Q: The target is a WYL domain-containing protein from Spirosoma.

Target sequence: MMENSTLQKSLFFTIESAILDQRVIQINVQGAWRTLEPYQLGLSRQGSRKLTLYGYCRDRACVSRTNSRWQFFEIDQISRIELTTYSFLPHVSYSEQADLLHPVFFWVPTSVKACK

Starting nanobody, numbered sequentially: QVQLQESGGGLVQAGGSLRLSCAASGSDEEPDYMGWYRQAPGKEREFVAGISLDGGTRYADSVKGRFTISRDNDTVYLQMNSLKPEDTAVYYCAALFFRSSGKNGFAVYWGQGTQVTVSS

Predicted complex (target, then binder):
């Protein structure tokens, strides 16, 4: 009864919570830990339309090939997730990333509004 | 097989209100996520609002403060207040289910859409 859908459901809601709370997470992908600011959860626009996390990778290795810390992770490739105690504010470059996931289920707002 | 049925669309004058409904049927379980999307003529389908079973809600910036998403089991509602001509679109309901089998882990279903027309 408890199958891969239970793991993906757990990842989905943990990532949702982290996105809504703007909480830094750590994920294990192919045996390697990555530290991320999670920004969007949705379906990839291309390919098999996998559940996909879009985030800002704090690890130094993330810039080695693309000169970009913005990364996509298919959640079926994530074996573990850890919430951290650290929060983040939206990166200024985030507002330049349009139409990346379709549909998007949850996201961090693209702009910082003036305080009330 | 899961079926989604939208209702509540129609013609309304600017400043008016409409309430959309979407019922999911054909499954023994409630959807883990339900959301509203819209597509205006000549544009891509865009996100409007979403709600998860665990209580998370999100709104597109263009509707925040005017639209409210709510949920009752396998039915999702969109209360649309202070409607503008720019809100004219076909509104689609979407539902995400996490499967209990050892298959691909999830499925996403879409409704057929309901037309909302806001006249000035």
């Amino acid at each position: 009864m408890m199958e891969n859908s239970t793991l993906q459901k757990s990842l989905f809601f943990t990532i949702e919570s982290a996105i809504l709370d703007q909480r830094v997470i750590q994920i294990n992908v192919q045996g390697a830990w990555r530290t991320l600011e999670p920004y969007q959860l949705g379906l990839s626009r291309q390919g098999s339309r996998k559940l996909t996390l879009y985030g800002y990778c704090r690890d130094r290795a993330c810039v080695s090939r693309t000169n970009s810390r913005w990364q996509f992770f298919e959640i079926d490739q994530i074996s573990r997730i850890e919430l951290t105690t650290y929060s983040f504010l939206p990166h200024v470059s985030y507002s330049e990333q349009a139409d990346l996931l379709h549909p998007v289920f949850f996201w961090v707002p693209t702009s910082v509004k003036a305080c009330k | 097989q899961v079926q989604l049925q939208e209702s509540g669309g129609g013609l309304v004058q600017a400043g008016g209100s409409l309430r959309l409904s979407c019922a999911a049927s054909g499954s023994d379980e409630e959807p883990d996520y339900m959301g509203w999307y819209r597509q205006a003529p000549g544009k891509e389908r865009e996100f409007v609002a979403g709600i998860s079973l665990d209580g998370g809600t999100r709104y597109a910036d263009s509707v925040k403060g005017r639209f409210t998403i709510s949920r009752d089991n396998d039915t999702v509602y969109l209360q649309m207040n202070s409607l503008k001509p720019e809100d004219t679109a076909v509104y689609y309901c979407a539902a995400l289910f996490f499967r209990s089998s050892g298959k691909n882990g999830f499925a996403v279903y879409w409704g057929q859409g309901t037309q909302v027309t806001v006249s000035s």

A: Every structure and every judgement of binding here comes from prediction, not measurement.

Q: The first round changes the binder's tyrosine 33 to methionine in CDR1 and phenylalanine 98 to isoleucine in CDR3. Tyr33 rests on target Phe12, Phe105 and Phe106, and Phe98 on target Gln8, Lys9, Phe12 and Leu51. What happens?

A: The pair ranks below the starting design, with no reliable binding pose. Removing both rings may leave this aromatic surface poorly covered.

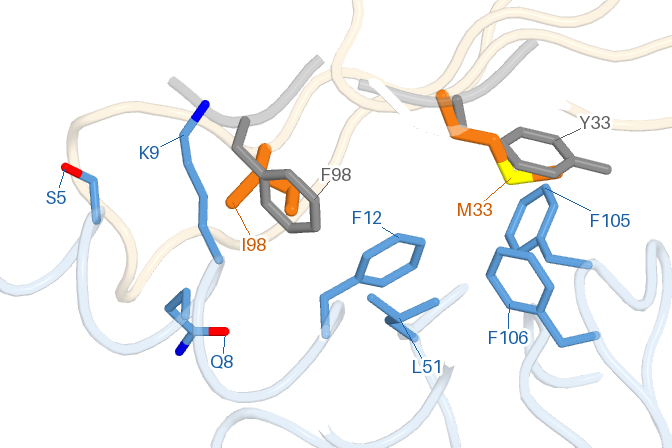
Tyrosine 33 to methionine and phenylalanine 98 to isoleucine near target Phe12 and Phe105, with old side chains gray, new ones orange and target residues blue. In every panel, a dashed line is a polar contact in that particular model; the text goes by what most predictions agree on, which may be fewer bonds.

Q: What about glycine 105 to proline, phenylalanine 106 to tyrosine and valine 108 to phenylalanine, all in CDR3? Gly105 grazes target Ser5 and Gln8, the binder's Phe106 lies against target Leu43, Lys50 and Leu51, and Val108 brushes target Leu43 and Phe105.

A: The modelled interface improves, making this the current lead. Pro105 settles against Ser5 and Gln8, Tyr106 hydrogen-bonds to Leu51's backbone, and Phe108 covers target Leu43, Pro103 and Phe105. Fuller packing, the new bond and a stiffer loop could each contribute.

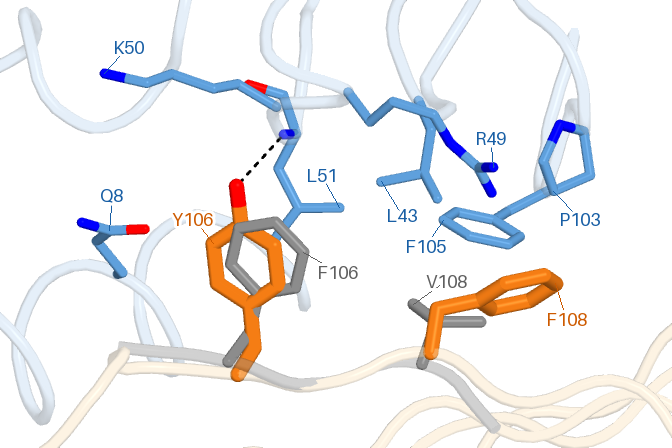
Phenylalanine 106 to tyrosine and valine 108 to phenylalanine beside target Leu43, Leu51 and Phe105.

Q: Next come tyrosine 33 to tryptophan, on the target's phenylalanine cluster, and asparagine 104 to serine, at a CDR3 site without lasting contact.

A: This ranks higher, and both mutations carry forward. Trp33 keeps the same partners, Ser104 stays free, and framework Tyr37 gains target His102. The broader ring plausibly covers the cluster better, though its effect isn't isolated.

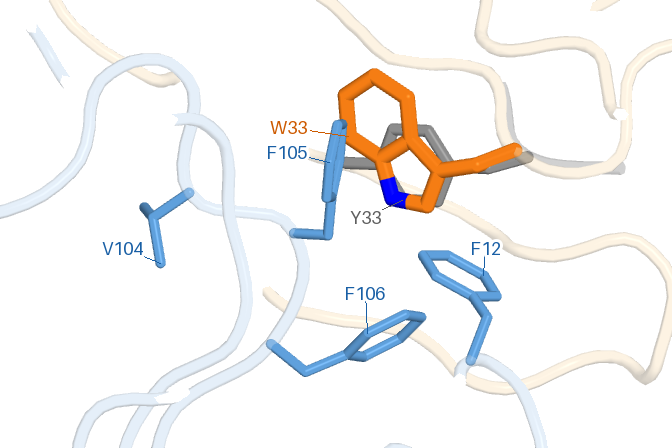
Tyrosine 33 to tryptophan with target Phe12, Phe105 and Phe106.

Q: And leucine 96 to proline? This CDR3 leucine sits against target Phe12 and Phe105.

A: It scores far below the current lead and yields no dependable pose. Proline has less reach and no backbone NH, so it may distort the base of the loop.

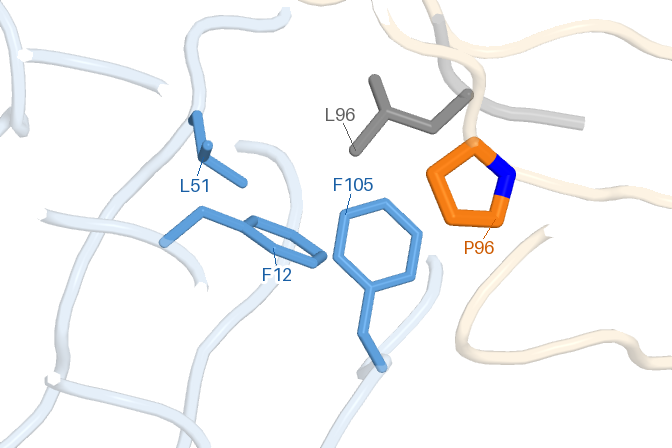
Leucine 96 to proline near target Phe12 and Phe105.

Q: How do arginine 99 to glycine and phenylalanine 108 to leucine fare? In CDR3, Arg99's backbone hydrogen-bonds to target Ser5, while Phe108 covers target Leu43, Pro103 and Phe105.

A: The modelled interface deteriorates sharply and the binder shifts. Gly99 only skims Ser5, and Leu108 loses Pro103. A looser loop or thinner hydrophobic packing could be responsible.

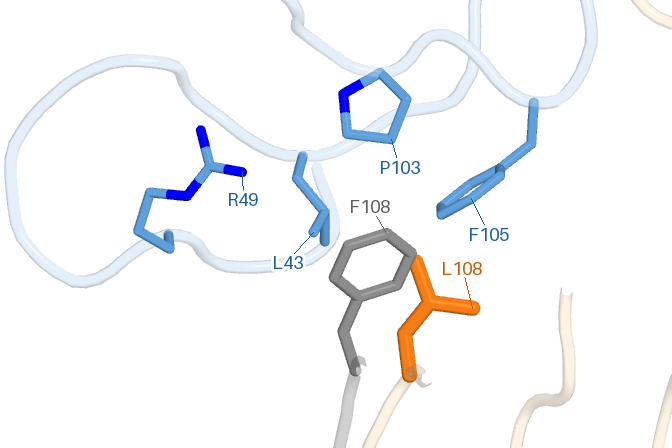
Phenylalanine 108 to leucine among target Leu43, Pro103 and Phe105.

Q: Now take arginine 58 to phenylalanine and tyrosine 106 to arginine. CDR2's Arg58 lies along target Leu20, Phe106 and Trp107, bonding to Trp107's backbone, and Tyr106 bonds to target Leu51's backbone.

A: Together they are predicted to be very damaging, and no convincing pose emerges. Phenylalanine cannot make that hydrogen bond, and the new arginine might be repelled by target Arg49 and Lys50.

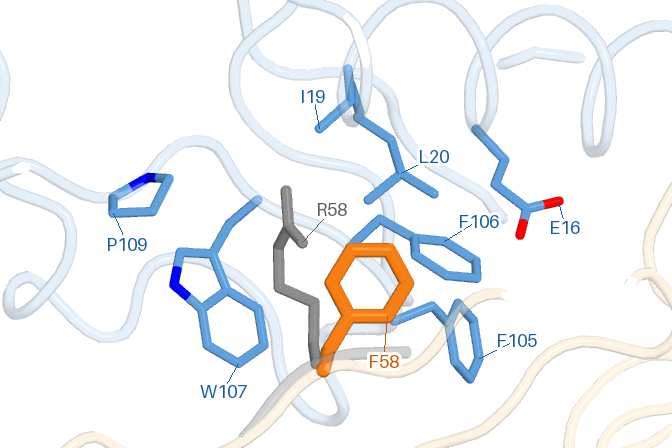
Arginine 58 to phenylalanine, overlaid on the earlier design's pose, near target Leu20, Phe106 and Trp107.

Q: What of aspartate 54 to threonine? This CDR2 residue touches target Phe13, close to target Glu16.

A: It is predicted to be advantageous and joins the current lead. Thr54 keeps Phe13 and hydrogen-bonds to Glu16, while binder Asp32 gains packing against target Lys9. Replacing charge repulsion with a hydrogen bond is the likely reason.

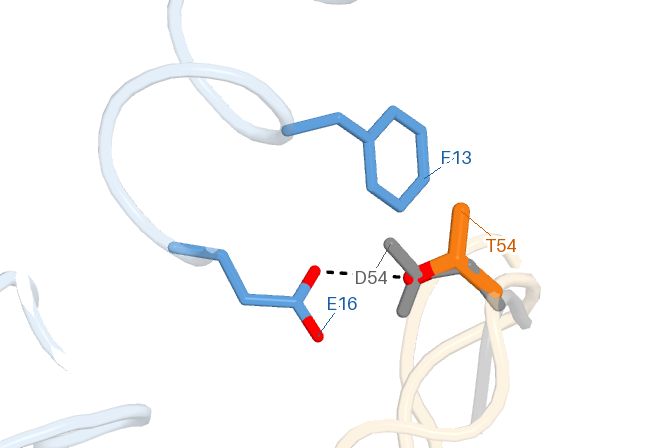
Aspartate 54 to threonine beside target Phe13 and Glu16.

Q: Suppose we change leucine 96 to phenylalanine, where it meets target Phe12 and Phe105.

A: The ranking hardly moves, so leucine stays. The ring adds target Leu51, but Tyr37's hydrogen bond to target Val104 and binder Glu44's salt bridge with target Arg45 disappear. Gains and losses may cancel.

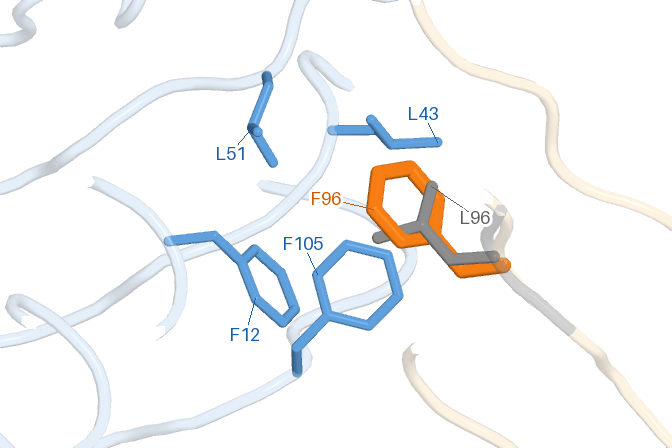
Leucine 96 to phenylalanine among target Phe12, Leu51 and Phe105.

Q: What about arginine 99 to glycine alone, given its backbone bond to target Ser5?

A: It is predicted to be tolerated, but isn't kept. Both Gly99 and Pro105 lack the earlier bonds to Ser5, which therefore look dispensable. This points toward Leu108 in the earlier pair, although the lead has since changed.

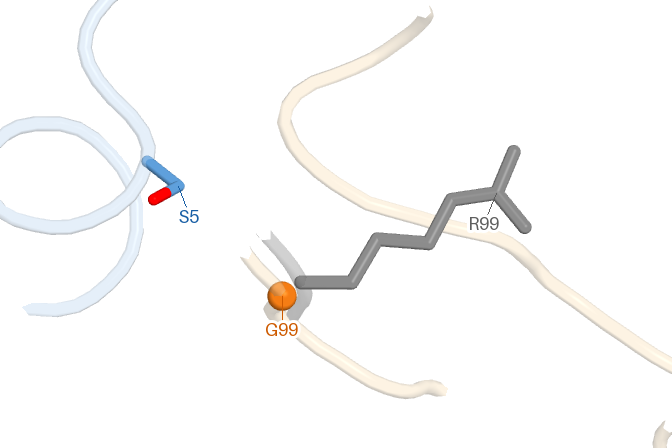
Arginine 99 to glycine beside target Ser5.

Q: Consider tryptophan 33 to leucine, proline 105 to leucine and tyrosine 106 to glutamine. Trp33 contacts target Phe105 and Phe106, Pro105 target Ser5 and Gln8, and Tyr106 target Lys50 and Leu51.

A: That variant ranks much lower. Both leucines keep those neighbors and add others, but Gln106 loses Lys50 and the bond to Leu51's backbone. Losing aromatic surface and loop rigidity may outweigh the additions.

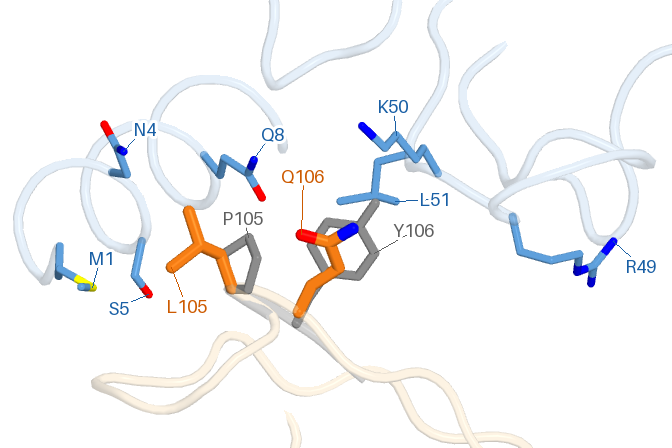
Tyrosine 106 to glutamine and proline 105 to leucine near target Ser5, Gln8, Lys50 and Leu51.

Q: How about arginine 58 to leucine with leucine 96 to aspartate? Arg58 contacts target Phe106 and Trp107, and Leu96 target Phe12 and Phe105.

A: The prediction deteriorates badly, leaving no trustworthy pose. Burying a charge against phenylalanines is probably costly, though the change at 58 may contribute.

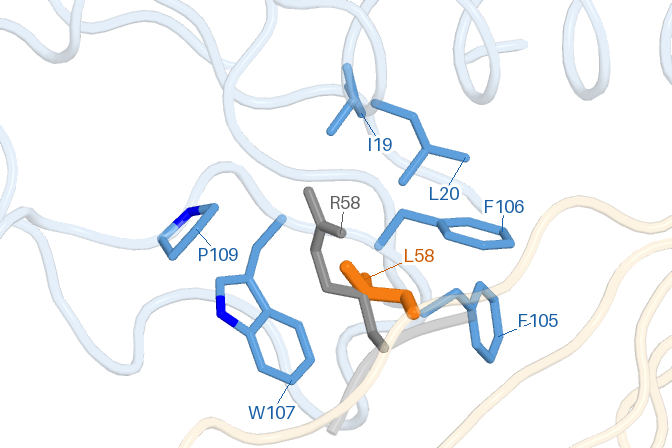
Arginine 58 to leucine near target Phe106 and Trp107.

Q: And serine 100 to valine, where CDR3 just brushes target Glu3 and Ser5?

A: It scores level with the current lead, which stands. Valine makes no lasting contact, so this position seems peripheral.

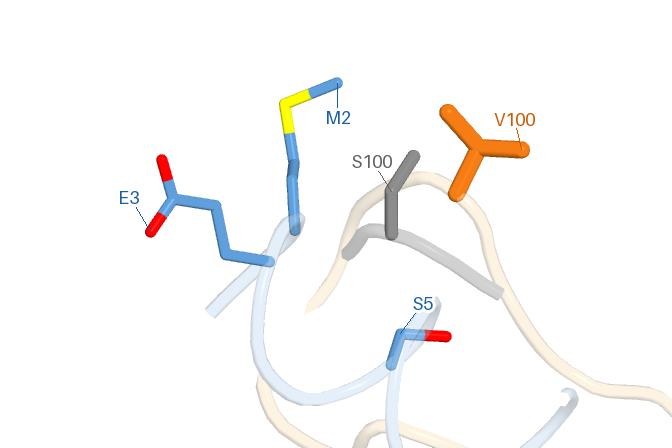
Serine 100 to valine near target Glu3 and Ser5.

Q: This round combines glycine 56 to isoleucine, threonine 57 to asparagine and leucine 96 to tyrosine. In CDR2, Gly56's backbone bonds to target Glu16 and Thr57 grazes target Leu20 and Phe106. Leu96 meets target Phe12 and Phe105.

A: It scores far lower. Ile56 trades the bond for packing on Glu16 and Leu20, Asn57 loses touch, and Tyr96 exchanges Phe12 for target Leu43 and Leu51. Since phenylalanine is tolerated at 96, the added hydroxyl or a strained CDR2 turn may be the cause.

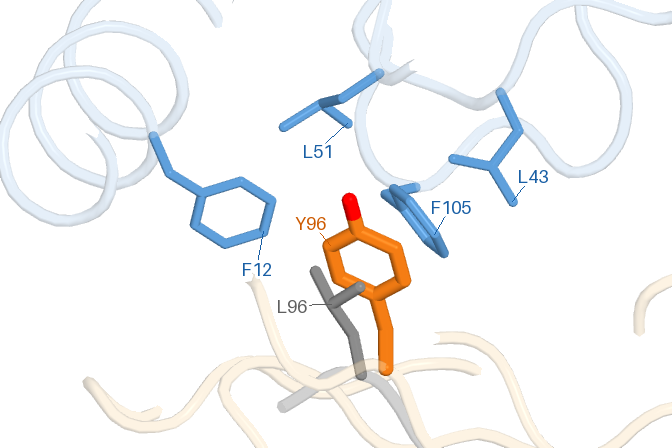
Leucine 96 to tyrosine among target Phe12, Leu43, Leu51 and Phe105.

Q: What follows from tryptophan 33 to leucine plus phenylalanine 98 to alanine? Trp33 covers target Phe105 and Phe106, and Phe98 spans target Gln8, Lys9, Phe12 and Leu51.

A: The modelled interface deteriorates greatly. Leu33 keeps its partners, Ala98 retains only Phe12, and framework contacts with target His102 and Val104 vanish. Smaller side chains probably fill the interface less well.

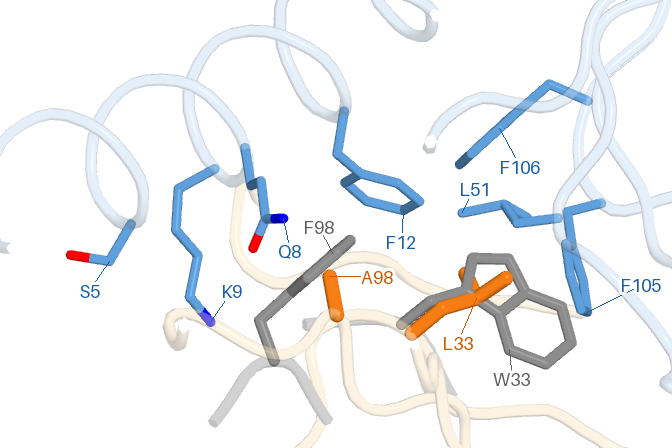
Phenylalanine 98 to alanine and tryptophan 33 to leucine near target Phe12, Phe105 and Phe106.

Q: Take arginine 58 to methionine, against target Phe106 and Trp107, with alanine 107 to threonine, a CDR3 site without steady contact.

A: The pair is predicted to be tolerated, without displacing the current lead. Met58 loses the backbone bond but lies along target Leu20, Phe106 and Trp107, while Thr107 stays free. A long, flexible chain may matter more than charge here.

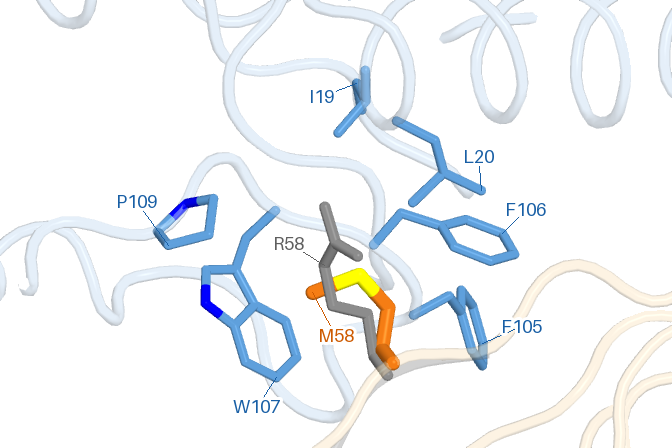
Arginine 58 to methionine along target Leu20, Phe106 and Trp107.

Q: What about phenylalanine 98 to aspartate, at the site touching target Gln8, Lys9, Phe12 and Leu51?

A: It ranks about the same and isn't adopted. Asp98 makes only glancing contact, while binder Asp32 picks up target Phe12 and Ser100 bonds to target Ser5. These may compensate, and the ring's dispensability casts suspicion on position 33 in the earlier pairs.

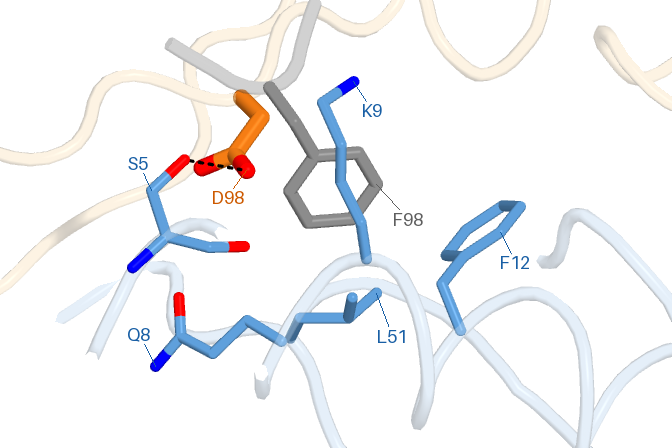
Phenylalanine 98 to aspartate near target Gln8, Lys9 and Phe12.

Q: And serine 52 to isoleucine with threonine 57 to isoleucine? CDR2's Ser52 bonds to target Glu16 and touches target Phe106, which Thr57 also grazes.

A: They rank far lower. Ile52 contacts target Phe13 and Phe106 but cannot bond to Glu16, and Ile57 has no steady partner. Crowding a carboxylate with a greasy side chain may be the problem.

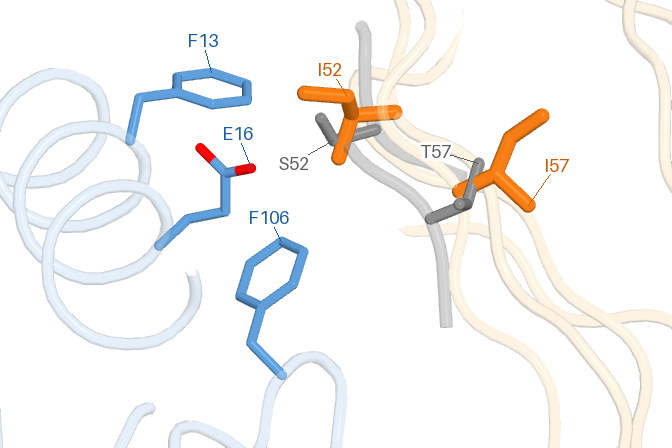
Serine 52 to isoleucine and threonine 57 to isoleucine near target Phe13, Glu16 and Phe106.

Q: Consider phenylalanine 98 to glutamate, tyrosine 106 to asparagine and phenylalanine 108 to glycine. These rings cover target Phe12, Leu51 and Leu43 respectively, among other residues.

A: The combination is predicted to be severely damaging. Glu98 keeps most of its neighbors, but Asn106 merely skims target Arg49 and Gly108 only bonds to it through the backbone. With aspartate tolerated at 98, the lost rings at 106 and 108 are likelier causes.

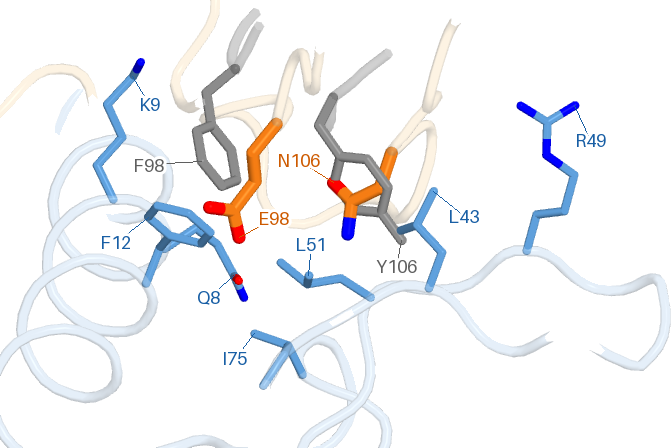
Phenylalanine 98 to glutamate and tyrosine 106 to asparagine near target Phe12, Arg49 and Leu51.

Q: Which design ranks best overall?

A: The one carrying Trp33, Thr54, Ser104, Pro105, Tyr106 and Phe108. It ranks far above the start, with a confidently predicted interface.

Its sequence is: QVQLQESGGGLVQAGGSLRLSCAASGSDEEPDWMGWYRQAPGKEREFVAGISLTGGTRYADSVKGRFTISRDNDTVYLQMNSLKPEDTAVYYCAALFFRSSGKSPYAFYWGQGTQVTVSS

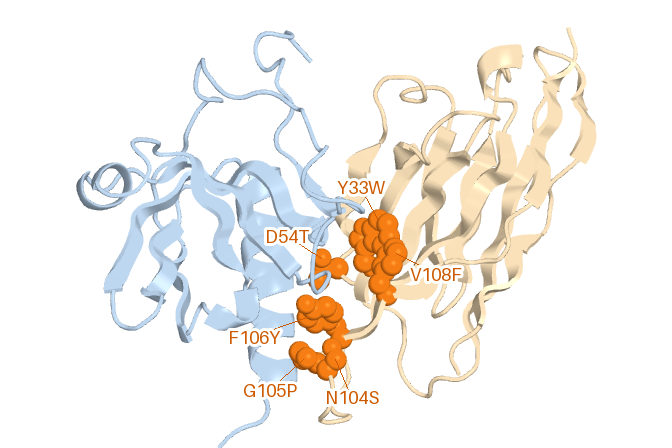
The final complex, with the target pale blue, the binder pale orange and side chains that differ from the start as orange spheres.

Q: What does this target want from a binder?

A: The predictions favor broad hydrophobic cover over target Phe12, Leu43, Leu51, Phe105 and Phe106. That means binder tryptophan at 33, leucine or phenylalanine at 96, phenylalanine at 108 and a tyrosine at 106 that bonds to Leu51's backbone. Proline suits 105, against the target's Ser5 and Gln8.

Around target Glu16, they favor small, neutral hydrogen-bond donors: binder Ser52, Thr54 and Gly56's backbone. Position 58 takes a long arginine or methionine beside target Trp107, while framework Tyr37 and Phe47 contact the target around Val104. Binder positions 98, 99 and 100 appear more forgiving.

They disfavor proline at 96 and negative charge at 54. On weaker evidence from combined mutations, they also disfavor charge at 96, bulk at 52 or 56, and losing the rings at 33, 106 or 108.